# Reading a Nanobody Interface, One Substitution at a Time

The target is the Zinc finger SWIM domain-containing protein from Candidatus Nitrososphaera gargensis, possibly only one domain of it.

Target sequence: MRNKRKISSQDLLGMLKRIDRAYGIVELNEKEPVILETDQKEKLYKVRSMKDKDRFYNVDTDIKTCTCPDFNFRFLKCKHIIAAEFASGAAT

Starting nanobody, numbered sequentially along the chain: QVQLVESGGGSVQAGGSLRLSCAASGSTSNIHVTGWYRQAPGKQRELVAAINSAGRANYADFVKGRFTISRDNAKNTVYLQMNSLKPEDTAVYYCKANVLYYTGGNYLAAYWGQGTQVTVSS

Modelled complex:
């Protein structure tokens, strides 16, 4: 769904980069558990930080939120939300 | 546990305004994000607006500046100010809160209110 405001080329590039990084997280999840479903009914997940292997961020794919710094600063989809959506099949 | 109670719904003519309230009680200190959803008969529930603990807000495209989400931390209440209402805004409005728990590792839990009816007549 496209809103009335024009999307800048900078916004689009940032979105594409996050999608690419999310794909990397999904690929890693095939080798080790970095995306964990924590509540199927409520669509809640944990997604591991790519910077800190001991840190997981909490993701809600229903309201499209994450506890990571990127989401909390921008309040827009981060790579962790996108990765959880891919893993769940919700992105289709 | 967190309980959410919506209020402020009702009937209004097109062009009118309503303010919805979502009052949270219980263990409210760790609410991460609160959002408003709406569901019209025969339609899927859709996100309207969300606000985090720092007060940053996000809106669905259809809002187009007509609605404002806000919070009053002293009252543990999130508001949805709805202006320039249209018949298409007729729906049951629900609030949802994500609560972050730190015990036994971090996890989110989701809590829902009962819903409040908004009816906009032409």
């Amino acid at each position: 769904m496209r809103n009335k405001r024009k999307i800048s080329s900078q916004d689009l590039l940032g979105m594409l980069k996050r999608i690419d990084r999310a794909y990397g997280i999904v690929e890693l999840n095939e080798k080790e558990p970095v995306i964990l479903e924590t509540d199927q009914k409520e669509k809640l997940y944990k997604v591991r930080s790519m910077k800190d292997k001991d840190r997981f961020y909490n993701v809600d794919t229903d309201i499209k939120t994450c506890t990571c710094p990127d989401f909390n600063f921008r309040f827009l989809k981060c790579k962790h939300i996108i990765a959880a959506e891919f893993a769940s099949g919700a992105a289709t | 546990q967190v309980q959410l109670v919506e209020s402020g719904g009702g009937s209004v003519q097109a062009g009118g305004s309503l303010r919805l309230s979502c009052a949270a009680s219980g263990s409210t200190s760790n609410i991460h994000v609160t959002g408003w959803y709406r569901q019209a008969p025969g339609k899927q529930r859709e996100l309207v607006a969300a606000i985090n603990s720092a007060g940053r807000a996000n809106y669905a495209d259809f809002v187009k500046g007509r609605f404002t989400i806000s919070r009053d931390n002293a009252k543990n209440t999130v508001y949805l100010q709805m202006n320039s209402l249209k018949p298409e805004d007729t729906a049951v409005y629900y609030c949802k809160a994500n609560v972050l728990y730190y015990t036994g590792g971090n996890y989110l839990a989701a809590y829902w209110g009962q819903g409040t009816q908004v009816t906009v007549s032409s």

Every structure and every binding effect described here is computed from models; none has been measured.

## 1. G105->D and L108->F

Two CDR3 residues of the binder change together: G105->D and L108->F. Does the pair help?

The candidate is expected to be a much weaker binder than the starting design, which stays the baseline. Before the change, G105 only grazes the target's K46, while L108 packs against the target's L44 and N58. Afterwards the model offers no reliable placement, so new contacts can't be read and neither substitution can be blamed alone.

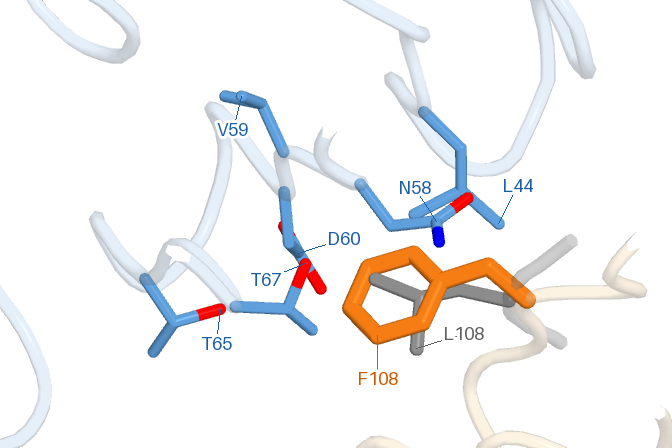
Close-up of L108->F, with the old side chain in gray, the new one in orange, and the target's L44, N58, V59, D60, T65 and T67 in blue. In every panel, a dashed line is a polar contact in that particular model; some don't hold up in repeat predictions, and the text doesn't count them.

## 2. A54->R

A54, in CDR2, has no steady contact with the target. What happens with A54->R?

This candidate, too, is expected to be a much weaker binder, and the baseline is unchanged. The complex loses its dependable pose, so no contact explains the drop. One inference is that a long, charged side chain is hard to fit where a tiny one sat.

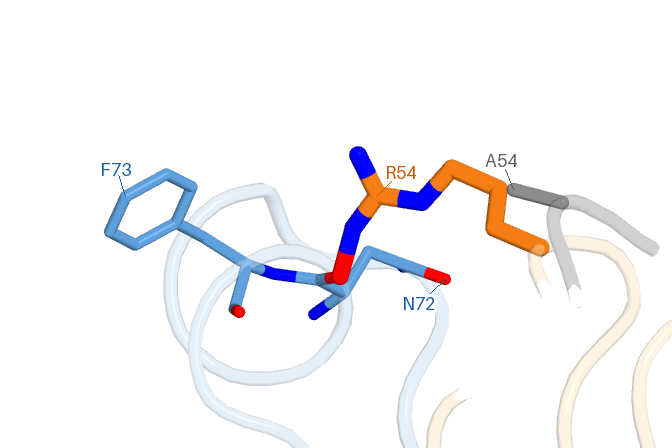
Close-up of A54->R beside the target's N72 and F73.

## 3. N52->G

N52, also in CDR2, packs on the target's F75. What if N52->G removes its side chain?

The candidate is expected to be a much stronger binder, and it becomes the baseline. On contacts alone this is surprising: G52 only grazes F75, and the binder's N98 loses its packing on the target's D60 and its hydrogen bond to T65. The one listed gain is the binder's H32 packing on the target's F71. Perhaps the smaller residue relieves crowding near F75, but the contacts don't prove it.

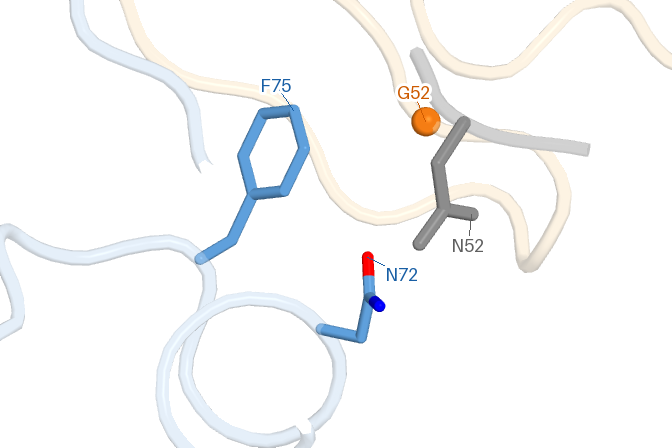
Close-up of N52->G beside the target's N72 and F75.

## 4. Y107->G and L108->F

In CDR3, Y107 lightly touches the target's N58, and its neighbor L108 packs on L44 and N58. Do Y107->G and L108->F together improve matters?

They are expected to give a much weaker binder, so the G52 design remains the baseline. F108 keeps both of its partners and adds the target's D60, while N98 regains D60 and T65. Against that, G107 touches nothing steadily and N106 loses its backbone hydrogen bond to the target's K46. A plausible reason is that glycine loosens the loop, though the pair can't be separated.

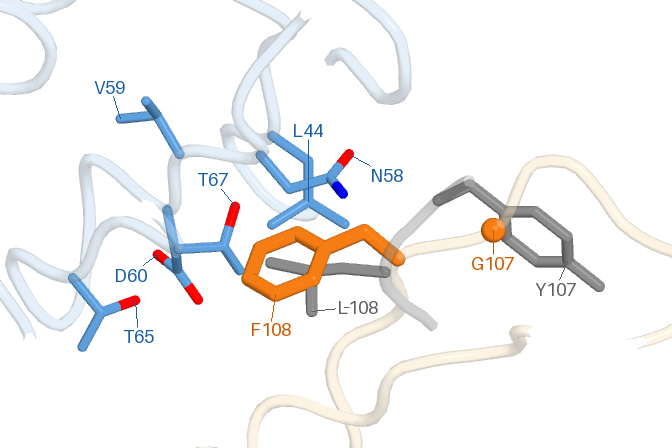
Close-up of Y107->G and L108->F, with the target's L44, N58, V59, D60, T65 and T67.

## 5. A54->R on the G52 baseline

With G52 now in place nearby, does A54->R in CDR2 fare differently?

It doesn't: the candidate is expected to be a much weaker binder than the baseline, which stands. A54 again starts without a steady target contact, and R54 again leaves the model without a trustworthy pose. The room made at position 52 evidently doesn't accommodate arginine here, at least in the models.

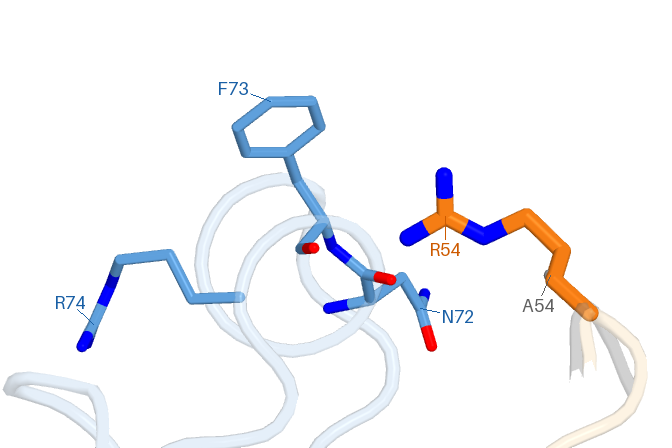
A54->R laid onto the earlier design's pose, with the target's N72, F73 and R74.

## 6. R56->H

R56, in CDR2, packs on the target's F73 and F75, and its side chain hydrogen-bonds to the backbone of F73. Can a shorter, aromatic ring replace it through R56->H?

The candidate is expected to bind about as well as the baseline, which is kept. H56 holds on to F75 but gives up both contacts with F73, and the binder's K96 loses its salt bridge to the target's D62. Aromatic packing on F75 may offset some of the loss.

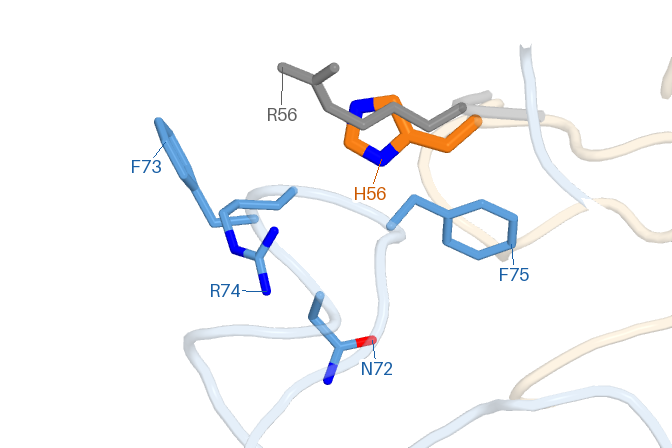
Close-up of R56->H, with the target's N72, F73, R74 and F75.

## 7. N98->S

N98, in CDR3, hydrogen-bonds to the target's D60. Would the smaller polar side chain of N98->S serve as well?

It is expected to make a much weaker binder, and the baseline holds. S98 merely grazes the target's D60, I63 and T65, with the hydrogen bond gone. New packing by V33 on I63 and by L108 on V59 doesn't rescue the prediction. Serine is probably too short to do asparagine's job.

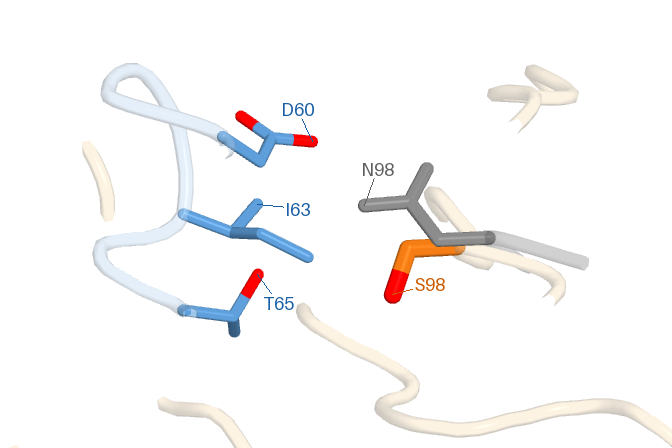
Close-up of N98->S, with the target's D60, I63 and T65.

## 8. Y107->W

Y107, in CDR3, lightly touches the target's N58. Does the larger aromatic ring of Y107->W find more to hold?

The prediction is a much weaker binder, so the baseline stays. W107 brushes K46 as well as N58 but makes no firm contact with either, and H32 loses its packing on the target's F71. Extra bulk appears to bring little here, though these small changes hardly account for so large a drop.

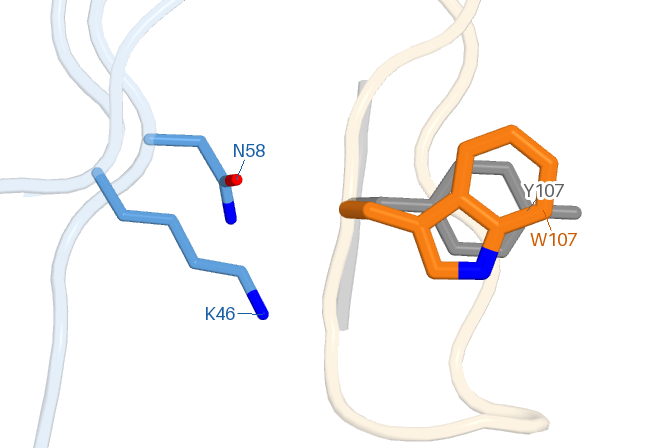
Close-up of Y107->W beside the target's K46 and N58.

## 9. N106->P

N106, in CDR3, reaches the target's K46 through its own backbone. Can N106->P preserve that link?

The link survives, yet the candidate is expected to be a much weaker binder and isn't carried forward. Y37 gains a hydrogen bond to the backbone of the target's D62 and N98 packs on D60, while L108 loses L44. The contacts don't settle the matter; proline's rigidity may strain the loop.

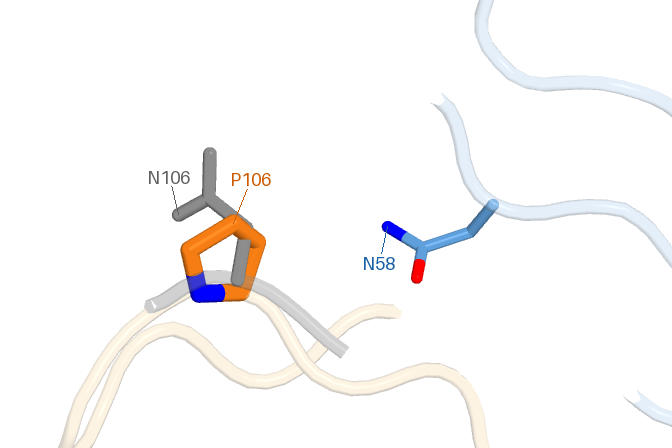
Close-up of N106->P beside the target's N58.

## 10. N98->Y and L100->E

In CDR3, N98 hydrogen-bonds to the target's D60 and L100 packs on T67. What do N98->Y and L100->E do together?

The candidate is expected to be a much weaker binder, leaving the baseline in place. No believable pose emerges, so the fate of either contact is unknown. Placing a negative charge on a binder that faces the acidic D60 and D62 is a plausible handicap, but the tyrosine may be equally at fault.

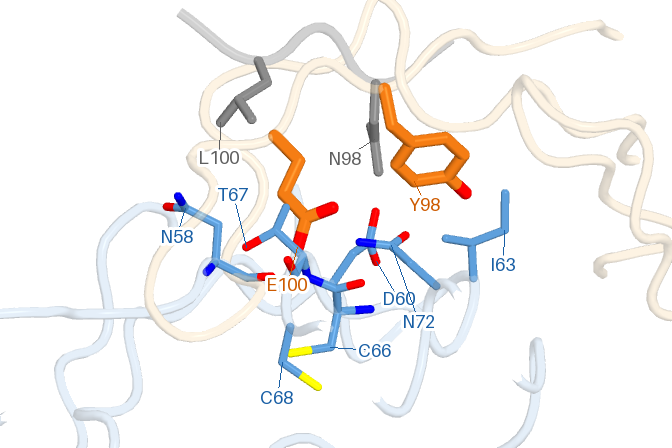
N98->Y and L100->E laid onto the earlier design's pose, with the target's N58, D60, I63, C66, T67, C68 and N72.

## 11. L108->Y

L108, in CDR3, packs on the target's L44 and N58. What does L108->Y change when made alone?

This candidate is expected to be a stronger binder, and it becomes the new baseline. Y108 keeps L44 and N58, also packs on V59, D60 and T67, and hydrogen-bonds to T65. Tyrosine combines an aromatic ring with a polar hydroxyl, which likely suits this mix of greasy and polar neighbors.

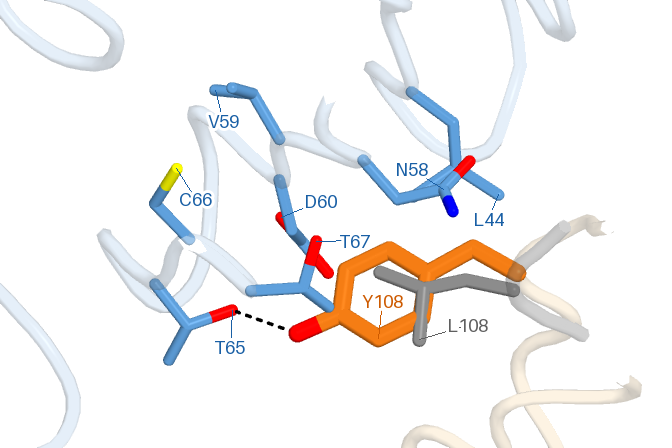
Close-up of L108->Y, with the target's L44, N58, V59, D60, T65, C66 and T67.

## 12. A54->R on the Y108 baseline

The baseline now carries both G52 and Y108. Does A54->R in CDR2 suit this version?

Once more the candidate is expected to be a much weaker binder, and the baseline is retained. A54 has no steady target contact to lose, yet with R54 the models can't place the complex with confidence. Bulk or charge at this spot is the likeliest common burden.

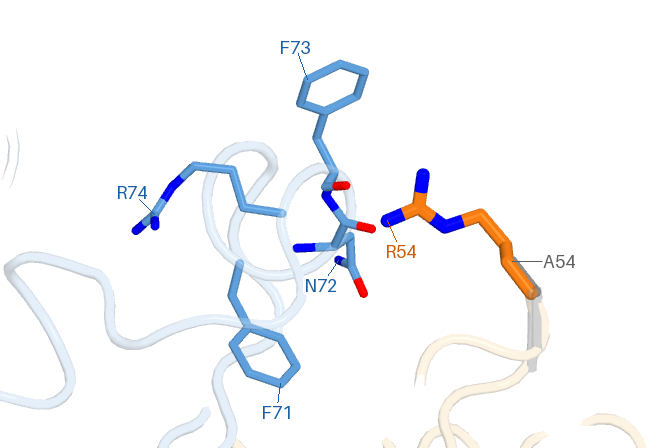
A54->R laid onto the earlier design's pose, with the target's F71, N72, F73 and R74.

## 13. V33->A and T34->W

In CDR1, V33 packs on the target's T65 and F75, while T34 just touches I63. What if V33->A and T34->W trade bulk between neighbors?

The pair is expected to be a much weaker binder, so the baseline is unchanged. A33 only brushes T65, and W34 still just touches I63. H32 also loses F71, and L100 loses T67. Trimming V33 probably sacrifices useful packing, but the tryptophan's share can't be isolated.

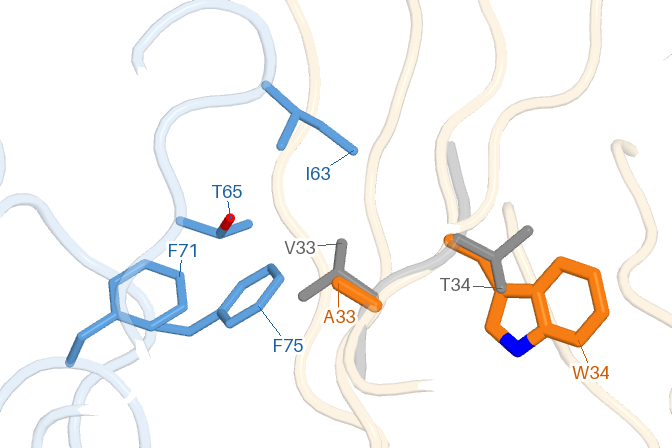
Close-up of V33->A and T34->W, with the target's I63, T65, F71 and F75.

## 14. R56->A

R56 in CDR2 still packs on the target's F73 and F75 and hydrogen-bonds to the backbone of F73. How much is lost with R56->A?

The candidate is expected to be a weaker binder, though not drastically so, and the baseline stays. A56 keeps only F75; a new hydrogen bond from Y37 to the backbone of D62 doesn't make up the difference. Alanine lacks both arginine's reach and histidine's ring, which may be why it is predicted to fall behind.

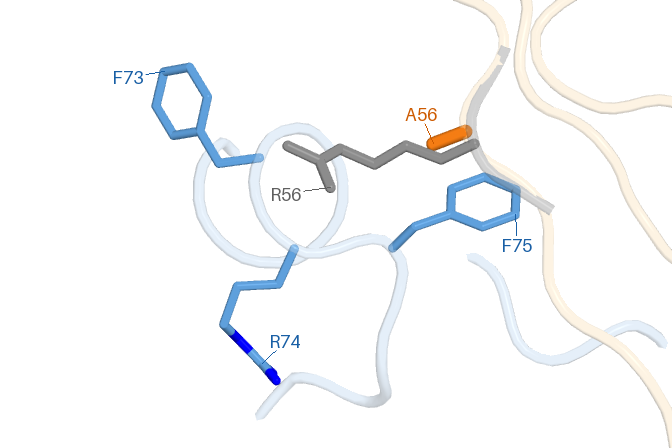
Close-up of R56->A, with the target's F73, R74 and F75.

## 15. Y59->Q and N98->D

Y59, in CDR2, lightly touches the target's M1 and R2; N98, in CDR3, hydrogen-bonds to D60 and T65. What follows from Y59->Q with N98->D?

A much weaker binder is expected, and the baseline is kept. The modelled pose is no longer dependable. D98 would put a negative charge near the target's own D60, a likely source of repulsion, although Y59->Q may contribute.

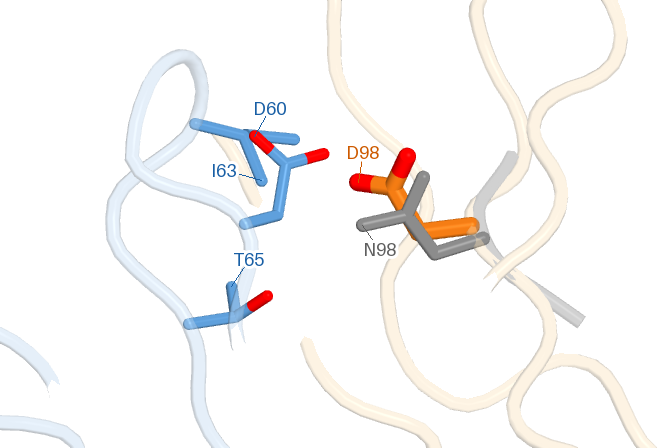
N98->D laid onto the earlier design's pose, with the target's D60, I63 and T65.

## 16. A110->P

A110, late in CDR3, packs on the target's E42. Is A110->P tolerated?

The candidate is expected to be a much weaker binder, so the baseline remains. P110 keeps E42 and even adds L44, but the binder's R45 loses its salt bridge to the target's D62. That lost charge pairing may matter, as may proline's stiffness.

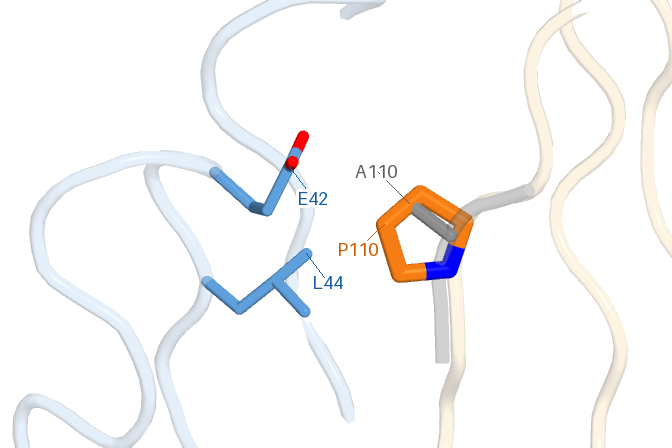
Close-up of A110->P beside the target's E42 and L44.

## 17. N58->R and G104->P

In CDR2, N58 packs on the target's M1 and F75 and hydrogen-bonds to the backbone of F75. G104, in CDR3, has no steady contact. What do N58->R and G104->P achieve together?

The candidate is expected to be a stronger binder and becomes the baseline. R58 gives up M1, keeps packing on F75, and hydrogen-bonds to the backbone of I63 and K64 instead. P104 still touches nothing steadily. Arginine's longer reach is a plausible benefit, but the proline's part is untested.

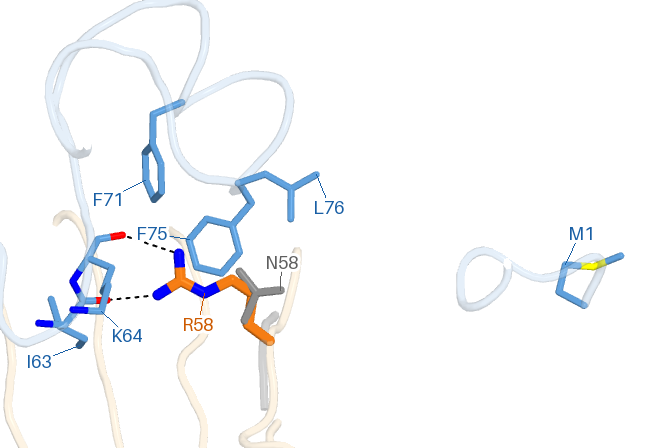
Close-up of N58->R, with the target's M1, I63, K64, F71, F75 and L76.

## The resulting design

The overall best is the last baseline, carrying N52->G, L108->Y, N58->R and G104->P. It is expected to be a much stronger binder than the starting design, with a confidently modelled interface.

Final sequence: QVQLVESGGGSVQAGGSLRLSCAASGSTSNIHVTGWYRQAPGKQRELVAAIGSAGRARYADFVKGRFTISRDNAKNTVYLQMNSLKPEDTAVYYCKANVLYYTPGNYYAAYWGQGTQVTVSS

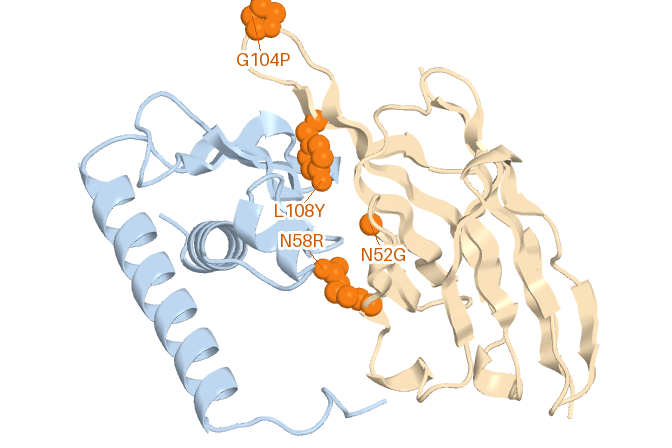
The whole final complex, with the target in pale blue, the binder in pale orange, and the side chains that differ from the start as orange spheres.

## What this target wants from a binder

The predictions favor a CDR3 that meets the target's D60, T65 and T67 with polar and aromatic groups. At 108, tyrosine is favored over leucine; phenylalanine appeared only in losing pairs, so its own effect is unknown. At 98, asparagine is the one to keep: serine alone is predicted to be much worse, and tyrosine and aspartate failed only in company.

In CDR2, the models favor glycine at 52 and a long, polar side chain at 58, where arginine's credit is shared with P104. Position 56 is forgiving: arginine and histidine are predicted to be about equal, with alanine weaker. Position 54 should stay small, since arginine is predicted to fail on every baseline tried.

V33's packing on T65 and F75 looks worth keeping, though it was tested only alongside T34->W. K96, never varied, pairs its positive charge with the target's D60 and D62, so added negative charge nearby is a risk. Proline at 106 or 110 and tryptophan at 107 are best avoided, even where contacts seem to survive.